# Editing a nanobody against a metallo-beta-lactamase domain protein

The target is a bacterial metallo-beta-lactamase domain-containing protein: MEGHDLVIIDAGHTDTAVSTCLYVPSAGLLVGGDVVYNGIHVYLGETDLRTRRDWIETLDRIESLSPTAVVAGHKKPDNQDAPGIIAETRQYLRDFDELNRSTSTAHELYEAMLARHPDRANPGSLWEASNAVKKQP

The starting nanobody, numbered sequentially along its chain, is: QVQLVETGGGLVQPGGSLKLSCAASGSISSLNELGWYRQAPGKQRELVATMFSSGSTYSEDSVKGRFTISRDNAKNTVYLQMNSLKPEDTAVYYCNARDFRYTLLQYWGQGTQVTVSS

Structure prediction before any mutation:
Amino acid sequence: MEGHDLVIIDAGHTDTAVSTCLYVPSAGLLVGGDVVYNGIHVYLGETDLRTRRDWIETLDRIESLSPTAVVAGHKKPDNQDAPGIIAETRQYLRDFDELNRSTSTAHELYEAMLARHPDRANPGSLWEASNAVKKQP
Amino acid sequence: QVQLVETGGGLVQPGGSLKLSCAASGSISSLNELGWYRQAPGKQRELVATMFSSGSTYSEDSVKGRFTISRDNAKNTVYLQMNSLKPEDTAVYYCNARDFRYTLLQYWGQGTQVTVSS
Repeated sequence: MEGHDLVIIDAGHTDTAVSTCLYVPSAGLLVGGDVVYNGIHVYLGETDLRTRRDWIETLDRIESLSPTAVVAGHKKPDNQDAPGIIAETRQYLRDFDELNRSTSTAHELYEAMLARHPDRANPGSLWEASNAVKKQP
Repeated sequence: QVQLVETGGGLVQPGGSLKLSCAASGSISSLNELGWYRQAPGKQRELVATMFSSGSTYSEDSVKGRFTISRDNAKNTVYLQMNSLKPEDTAVYYCNARDFRYTLLQYWGQGTQVTVSS
């Protein structure tokens, strides 16, 4: 009767050292936990270039499941659980890597990311991430 | 809408002190960032100091240890205490506030002139 009740997906290091997703194939539901952000500045303060690339690969993998609803662990209260937040999280990570390369200081990176993502809440996570990445050799 | 009005600027000798005030027309307790910027003649506006809603602060290296940002939520006022002033600190100082609850909204004051003569 139940061929695909629950699928546990190991996401590896995302915003923190260990993350998982839960996929419910019969409902088309992805419970993304810390892997996806919905309208919130992504916490990147514990990441590096390699773990952000691995994160993007995880986002590609869960997107390929074609979920109809995606529940983020970090979400603006009024936002919909839209599957498009997978792509939005991926683009945020790409923008962060791009703007990190084109800026010199943490404050420059912070301001560039705010300009690119003016609708995300909790900018403190971005400020922490901007400081952390500019201290990396 | 929040309106910001700066006061406390003026002429001061090198080594002196000034305290700038920024009065807000509404509550500042829910704003995510409160800050001070400055613009010297012929230069771009630059950050001086920022206070986050957590209470943590950030200051540019050129003013670190000399300038202190603070606030009084009951008075809806943000302050910049400026000590050990140098001629290089001469600029128009602007108050800034940011609200991120829905989309980034910024509010700017009209500016107050600080002149450090030497």

All structures and binding changes here are computed predictions, not measurements.

## L31F, N32T, L104N

The first candidate changes L to F at position 31, N to T at position 32 and L to N at position 104. Neither CDR1 residue steadily touches the target, while L104 in CDR3 packs against target P118 and hydrogen-bonds to it backbone to backbone.

Introduce these edits and you get a large decline in predicted binding. No reliable pose emerges, perhaps because polar asparagine is a poor partner for a proline ring. The starting design remains the template, the best design so far and the one that receives the next edits.

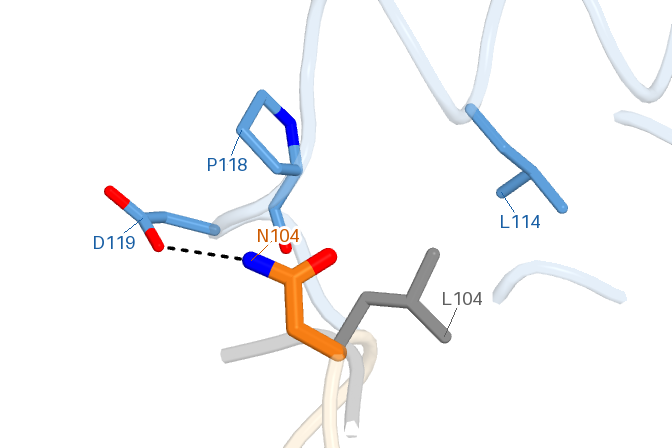
L104N beside target L114, P118 and D119, with the old side chain gray, the new one orange and target residues blue. Here and below, any dashes link polar atoms that lie close in one sampled model; the text goes by what most predictions agree on, which may be fewer bonds.

## N32F, Y58M, R98N

Next come N to F at position 32, Y to M at position 58 and R to N at position 98. N32 has no steady partner, Y58 in CDR2 rests on target W127, and R98 in CDR3 forms a salt bridge with target E111.

This variant should bind far less tightly than the template. Its placement is uncertain, but giving up both an aromatic contact and a charge pair is a plausible cause.

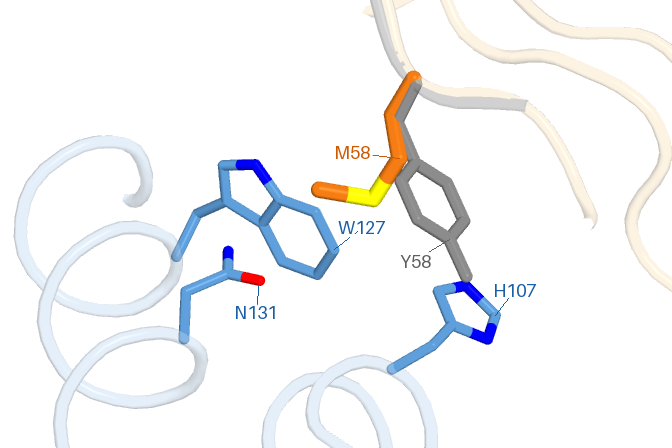
Y58M overlaid on the template's pose, near target H107, W127 and N131.

## F100Y, Y102T, T103V

Within CDR3, we have F to Y at position 100, Y to T at position 102 and T to V at position 103. F100 lies against target L114 and P123, the Y102 backbone bonds to target K76, and T103 hydrogen-bonds to target D119 and the P118 backbone.

For predicted binding, the combination is strongly beneficial, and it becomes the template. Y100 now packs against target N122 and pairs with its backbone. T102 takes over the old threonine's hydrogen bonds, while V103 covers target P118 and inherits the backbone bond from L104. Elsewhere, binder N32 gains target Y110 and P123, and binder S56 reaches target W127.

The loop's contacts have effectively slipped by one residue. The new register probably suits the target by offering a hydroxyl to its aspartate and a small hydrophobe to its proline, though no single edit can take the credit.

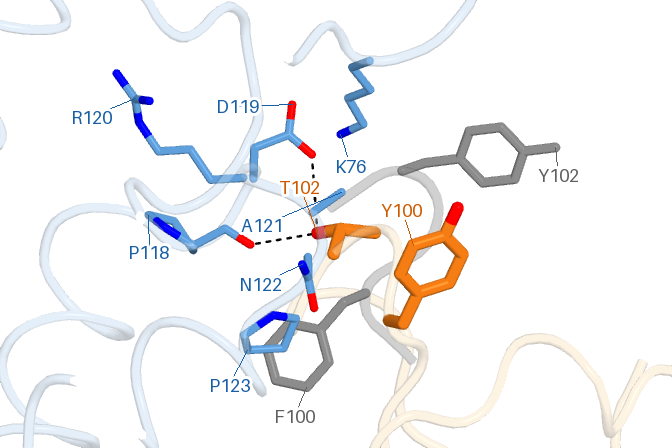
F100Y and Y102T against target K76 and P118 through P123.

## Y100T, T102E

This candidate takes Y to T at position 100 and T to E at position 102, replacing the partners of target N122 and of target P118 and D119, respectively.

Carrying these edits, the binder is predicted to bind far worse than the template. It finds no convincing pose, and I suspect the glutamate is repelled by target D119.

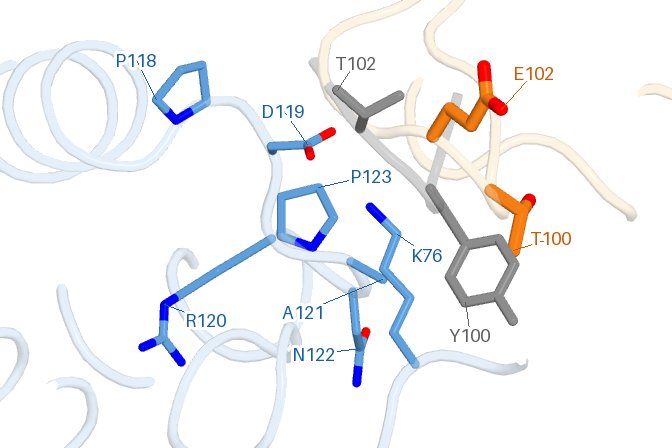
T102E and Y100T on the template's pose, with target K76 and P118 through P123.

## E33Y, Y100W, V103Y

The edits are E to Y at position 33, Y to W at position 100 and V to Y at position 103. E33 in CDR1 hydrogen-bonds to target Y110, while the other two hold target N122 and P118.

Make these changes and modelled binding falls steeply. The binder docks differently, with Y33 on target A115, Y103 on target L114 and W100 without a steady partner. The larger rings may not fit the earlier arrangement.

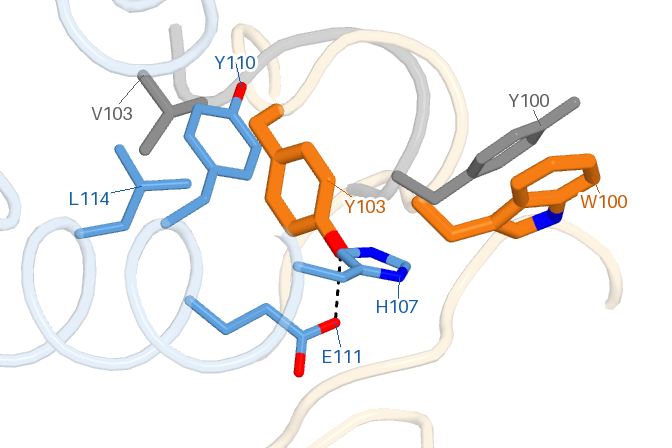
V103Y and Y100W near target H107, Y110, E111 and L114, with the old binder laid onto the new pose.

## Y100L, T102Y

Here Y to L at position 100 accompanies T to Y at position 102, where the template meets target N122, P118 and D119.

The variant should hold the target much less tightly. No pose is dependable, but tyrosine probably puts its hydroxyl too far out to reproduce the threonine's bonds.

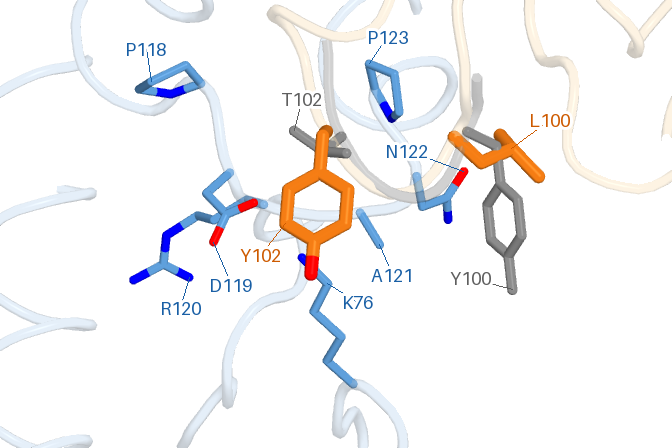
Y100L and T102Y on the template's pose, beside target K76 and P118 through P123.

## E33N, Y100S

E to N at position 33 and Y to S at position 100 shorten the side chains lying against target Y110 and N122.

For expected binding, this pair is highly detrimental. The complex is poorly defined, possibly because the shorter residues leave less surface to pack.

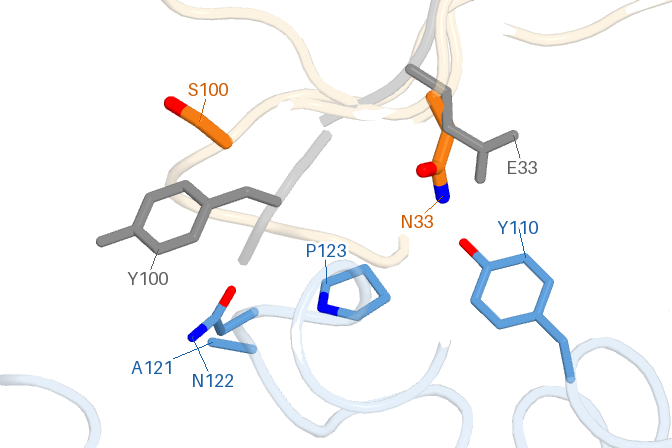
E33N and Y100S on the template's pose, with target Y110, A121, N122 and P123.

## S56V, V103I

S to V at position 56 replaces the CDR2 residue hydrogen-bonded to target W127, and V to I at position 103 adds a carbon against target P118.

With both, the binder is expected to bind far worse, and it has no settled pose. Either the missing hydroxyl or crowding at the proline could be responsible.

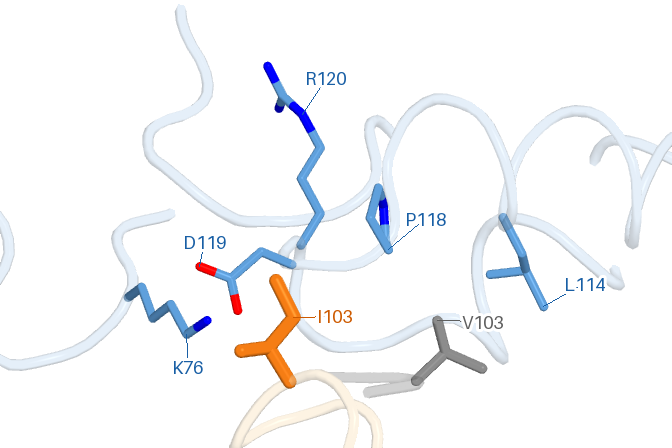
V103I on the template's pose, near target K76, L114, P118, D119 and R120.

## R98Y, V103W

R to Y at position 98 and V to W at position 103 put aromatic rings where the template pairs with target E111 and covers target P118.

Introduce them and predicted binding drops sharply. The new contacts are uncertain, though lost charge and added bulk are both reasonable suspects.

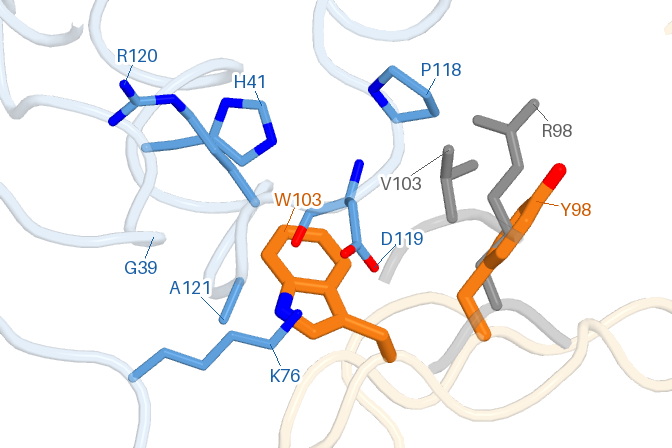
V103W and R98Y on the template's pose, with target G39, H41, K76 and P118 through A121.

## T57I, Y58N

In CDR2, the edits are T to I at position 57 and Y to N at position 58. T57 only grazes target W127, whereas Y58 lies against target H107 and W127.

This variant should bind much more weakly than the template. It cannot be placed reliably, and asparagine is presumably too small to span the two target rings.

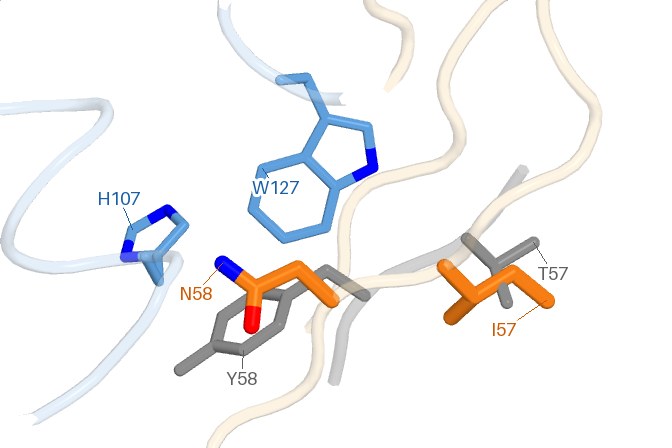
Y58N and T57I on the template's pose, beside target H107 and W127.

## R101N, L104H

Next are R to N at position 101 and L to H at position 104. R101 uses its backbone to bond to target K76 and A121, and L104 leans on target P118.

For modelled binding, the pair is very unfavorable, leaving no clear pose. A more polar residue beside the proline may be the cost, or asparagine may alter the loop's shape.

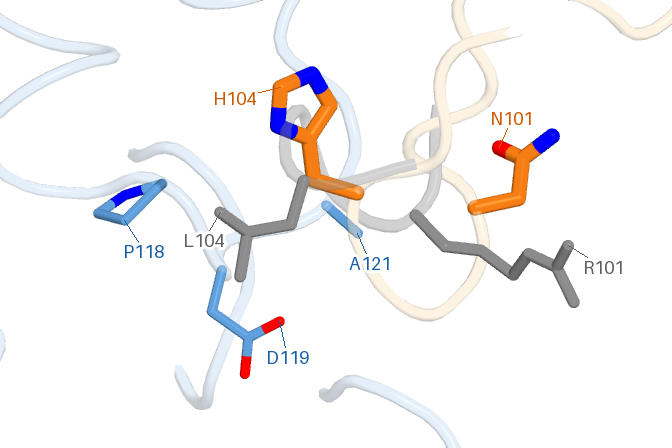
R101N and L104H on the template's pose, near target P118, D119 and A121.

## Y100M, T102Q, L104I

This candidate combines Y to M at position 100, T to Q at position 102 and L to I at position 104. The old side chains pack against target N122, D119 and P118, respectively.

Carrying all three, the binder fares far worse in the prediction. Its pose is doubtful, and flexible methionine and glutamine may brace the loop less well.

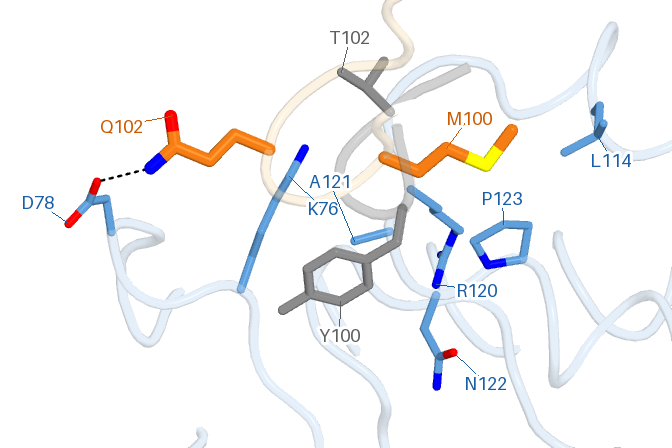
Y100M and T102Q with target K76, D78, L114 and R120 through P123.

## N32T, R101M

Now we have N to T at position 32 and R to M at position 101. N32 touches target P123 and hydrogen-bonds to target Y110 and the G124 backbone. The R101 backbone bonds to target K76 and A121.

Introduce these and you get an improvement in predicted binding, so this becomes the template. T32 keeps only the packing against target P123. M101 loses the bond to target A121 but keeps the one to target K76, and it packs against that lysine and the neighboring P77.

Methionine plausibly removes a positive charge near the lysine while covering nonpolar surface, although the two edits are not separated. T32 also appeared in the first candidate, so that loss may reflect its companion edits or the older CDR3.

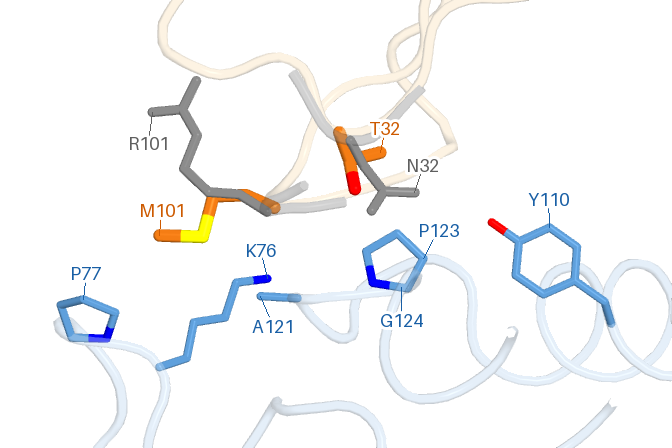
R101M and N32T with target K76, P77, Y110, A121, P123 and G124.

## Y58W, R98F

Y to W at position 58 enlarges the ring against target H107 and W127, and R to F at position 98 replaces the partner of target E111.

The variant should bind far less tightly than the new template. There is no trustworthy pose, but phenylalanine cannot make the salt bridge, which likely contributes.

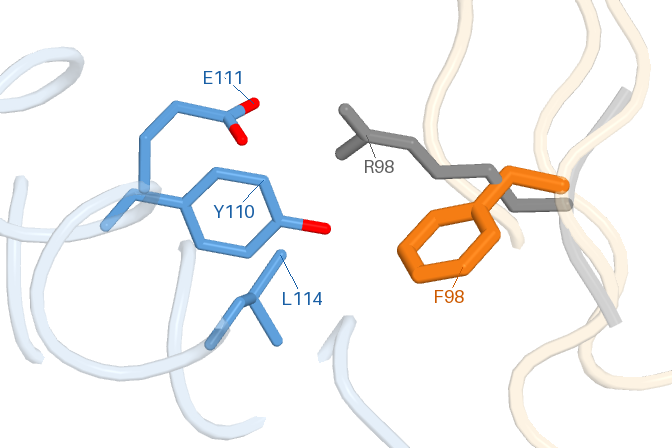
R98F on the template's pose, near target Y110, E111 and L114.

## Y100F, T102Y, V103G

The edits are Y to F at position 100, T to Y at position 102 and V to G at position 103. In this template, Y100 touches target A121 and N122, T102 bonds to target P118 and D119, and V103 covers target L114 and P118.

For predicted binding, the set is strongly detrimental, and the placement is unclear. Glycine may loosen the loop, but the loss could also come from either companion edit.

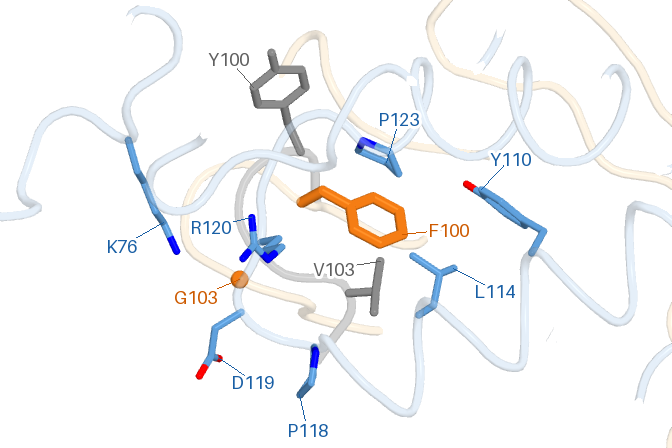
Y100F and V103G with target K76, Y110, L114, P118, D119, R120 and P123.

## F52I, Y100V, M101I

F to I at position 52, Y to V at position 100 and M to I at position 101 all introduce beta-branched residues. F52 in CDR2 sits against target Y110 and W127, Y100 against target A121 and N122, and M101 against target K76 and P77.

So edited, the binder is expected to bind much worse. No firm pose appears, perhaps because these compact side chains lack the reach of the originals.

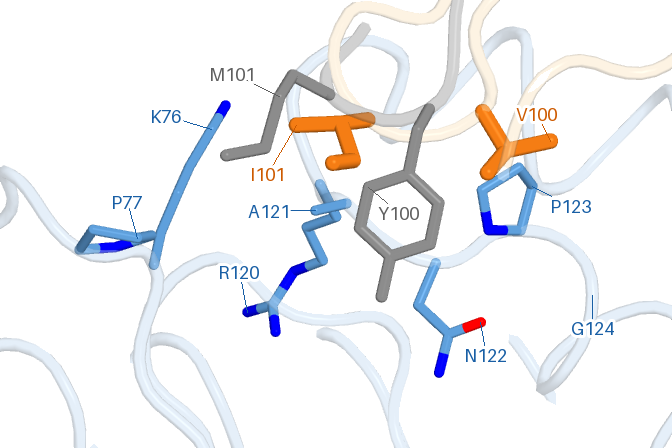
Y100V and M101I on the template's pose, with target K76, P77 and R120 through G124.

## T32M, R98V, T102Y

T to M at position 32, R to V at position 98 and T to Y at position 102 alter the partners of target P123, E111 and D119, respectively.

Make these edits and computed binding declines heavily. The pose is unresolved, but losing polar contacts to both target acids could explain it.

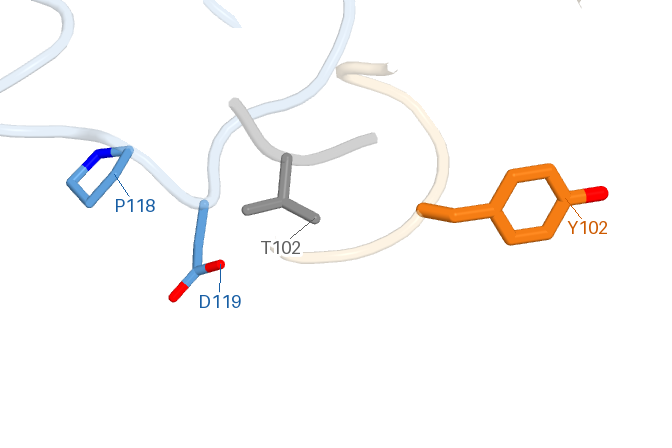
T102Y on the template's pose, beside target P118 and D119.

## R98Y, Y100D, L104A

This candidate has R to Y at position 98, Y to D at position 100 and L to A at position 104. The old residues meet target E111, A121 and N122, and P118.

It should bind far less tightly than the template. Without a credible pose, I can only infer that it gives up the salt bridge along with useful packing.

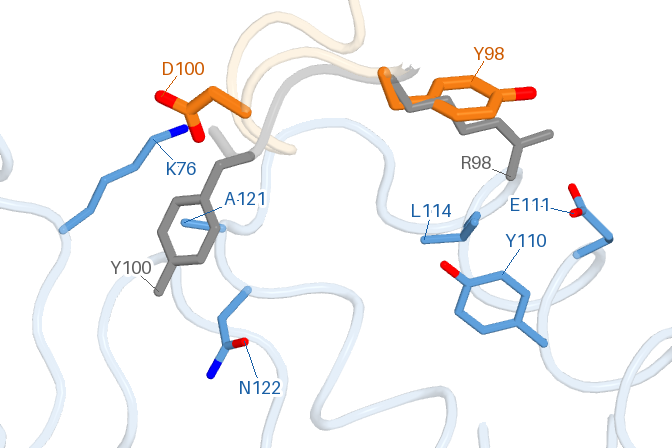
R98Y and Y100D on the template's pose, with target K76, Y110, E111, L114, A121 and N122.

## What this target wants

The best design carries T32, Y100, M101, T102 and V103, and is predicted to bind far better than the start, in a confidently modelled complex: QVQLVETGGGLVQPGGSLKLSCAASGSISSLTELGWYRQAPGKQRELVATMFSSGSTYSEDSVKGRFTISRDNAKNTVYLQMNSLKPEDTAVYYCNARDYMTVLLQYWGQGTQVTVSS

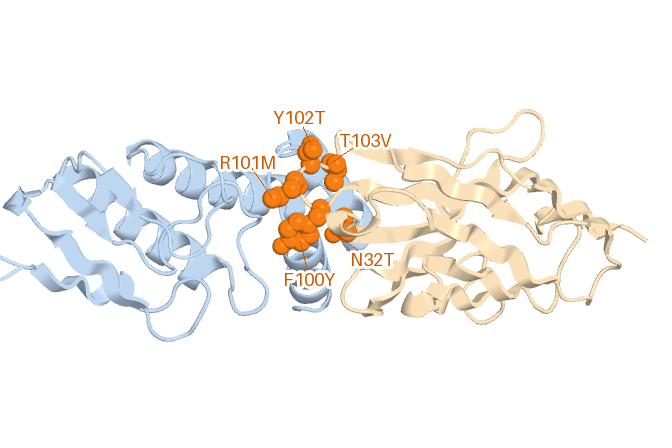
The final complex, with the target pale blue, the binder pale orange and side chains that differ from the start as orange spheres.

The predictions favor a CDR3 that follows the target's P118 to N122 loop, pairing backbones through binder positions 100 and 103. They prefer tyrosine at 100 against target A121 and N122, uncharged methionine at 101 against target K76 and P77, and a short hydroxyl side chain at 102 for target D119. Modest aliphatic residues, V103 and L104, cover target P118.

On the target's helices, the favored design keeps positive R98 opposite target E111, aromatic F52 and Y58 around target W127, framework L47 on target H107 and small T32 on target P123. Binder E33 hydrogen-bonds to target Y110, although it sits near the like charge of target E111.

The predictions argue against removing the charge at binder position 98, replacing Y100, enlarging 102, resizing 103 or stripping the CDR2 rings. Every candidate changed several residues at once, so these preferences are inferred from combinations, and none is established for a single position alone.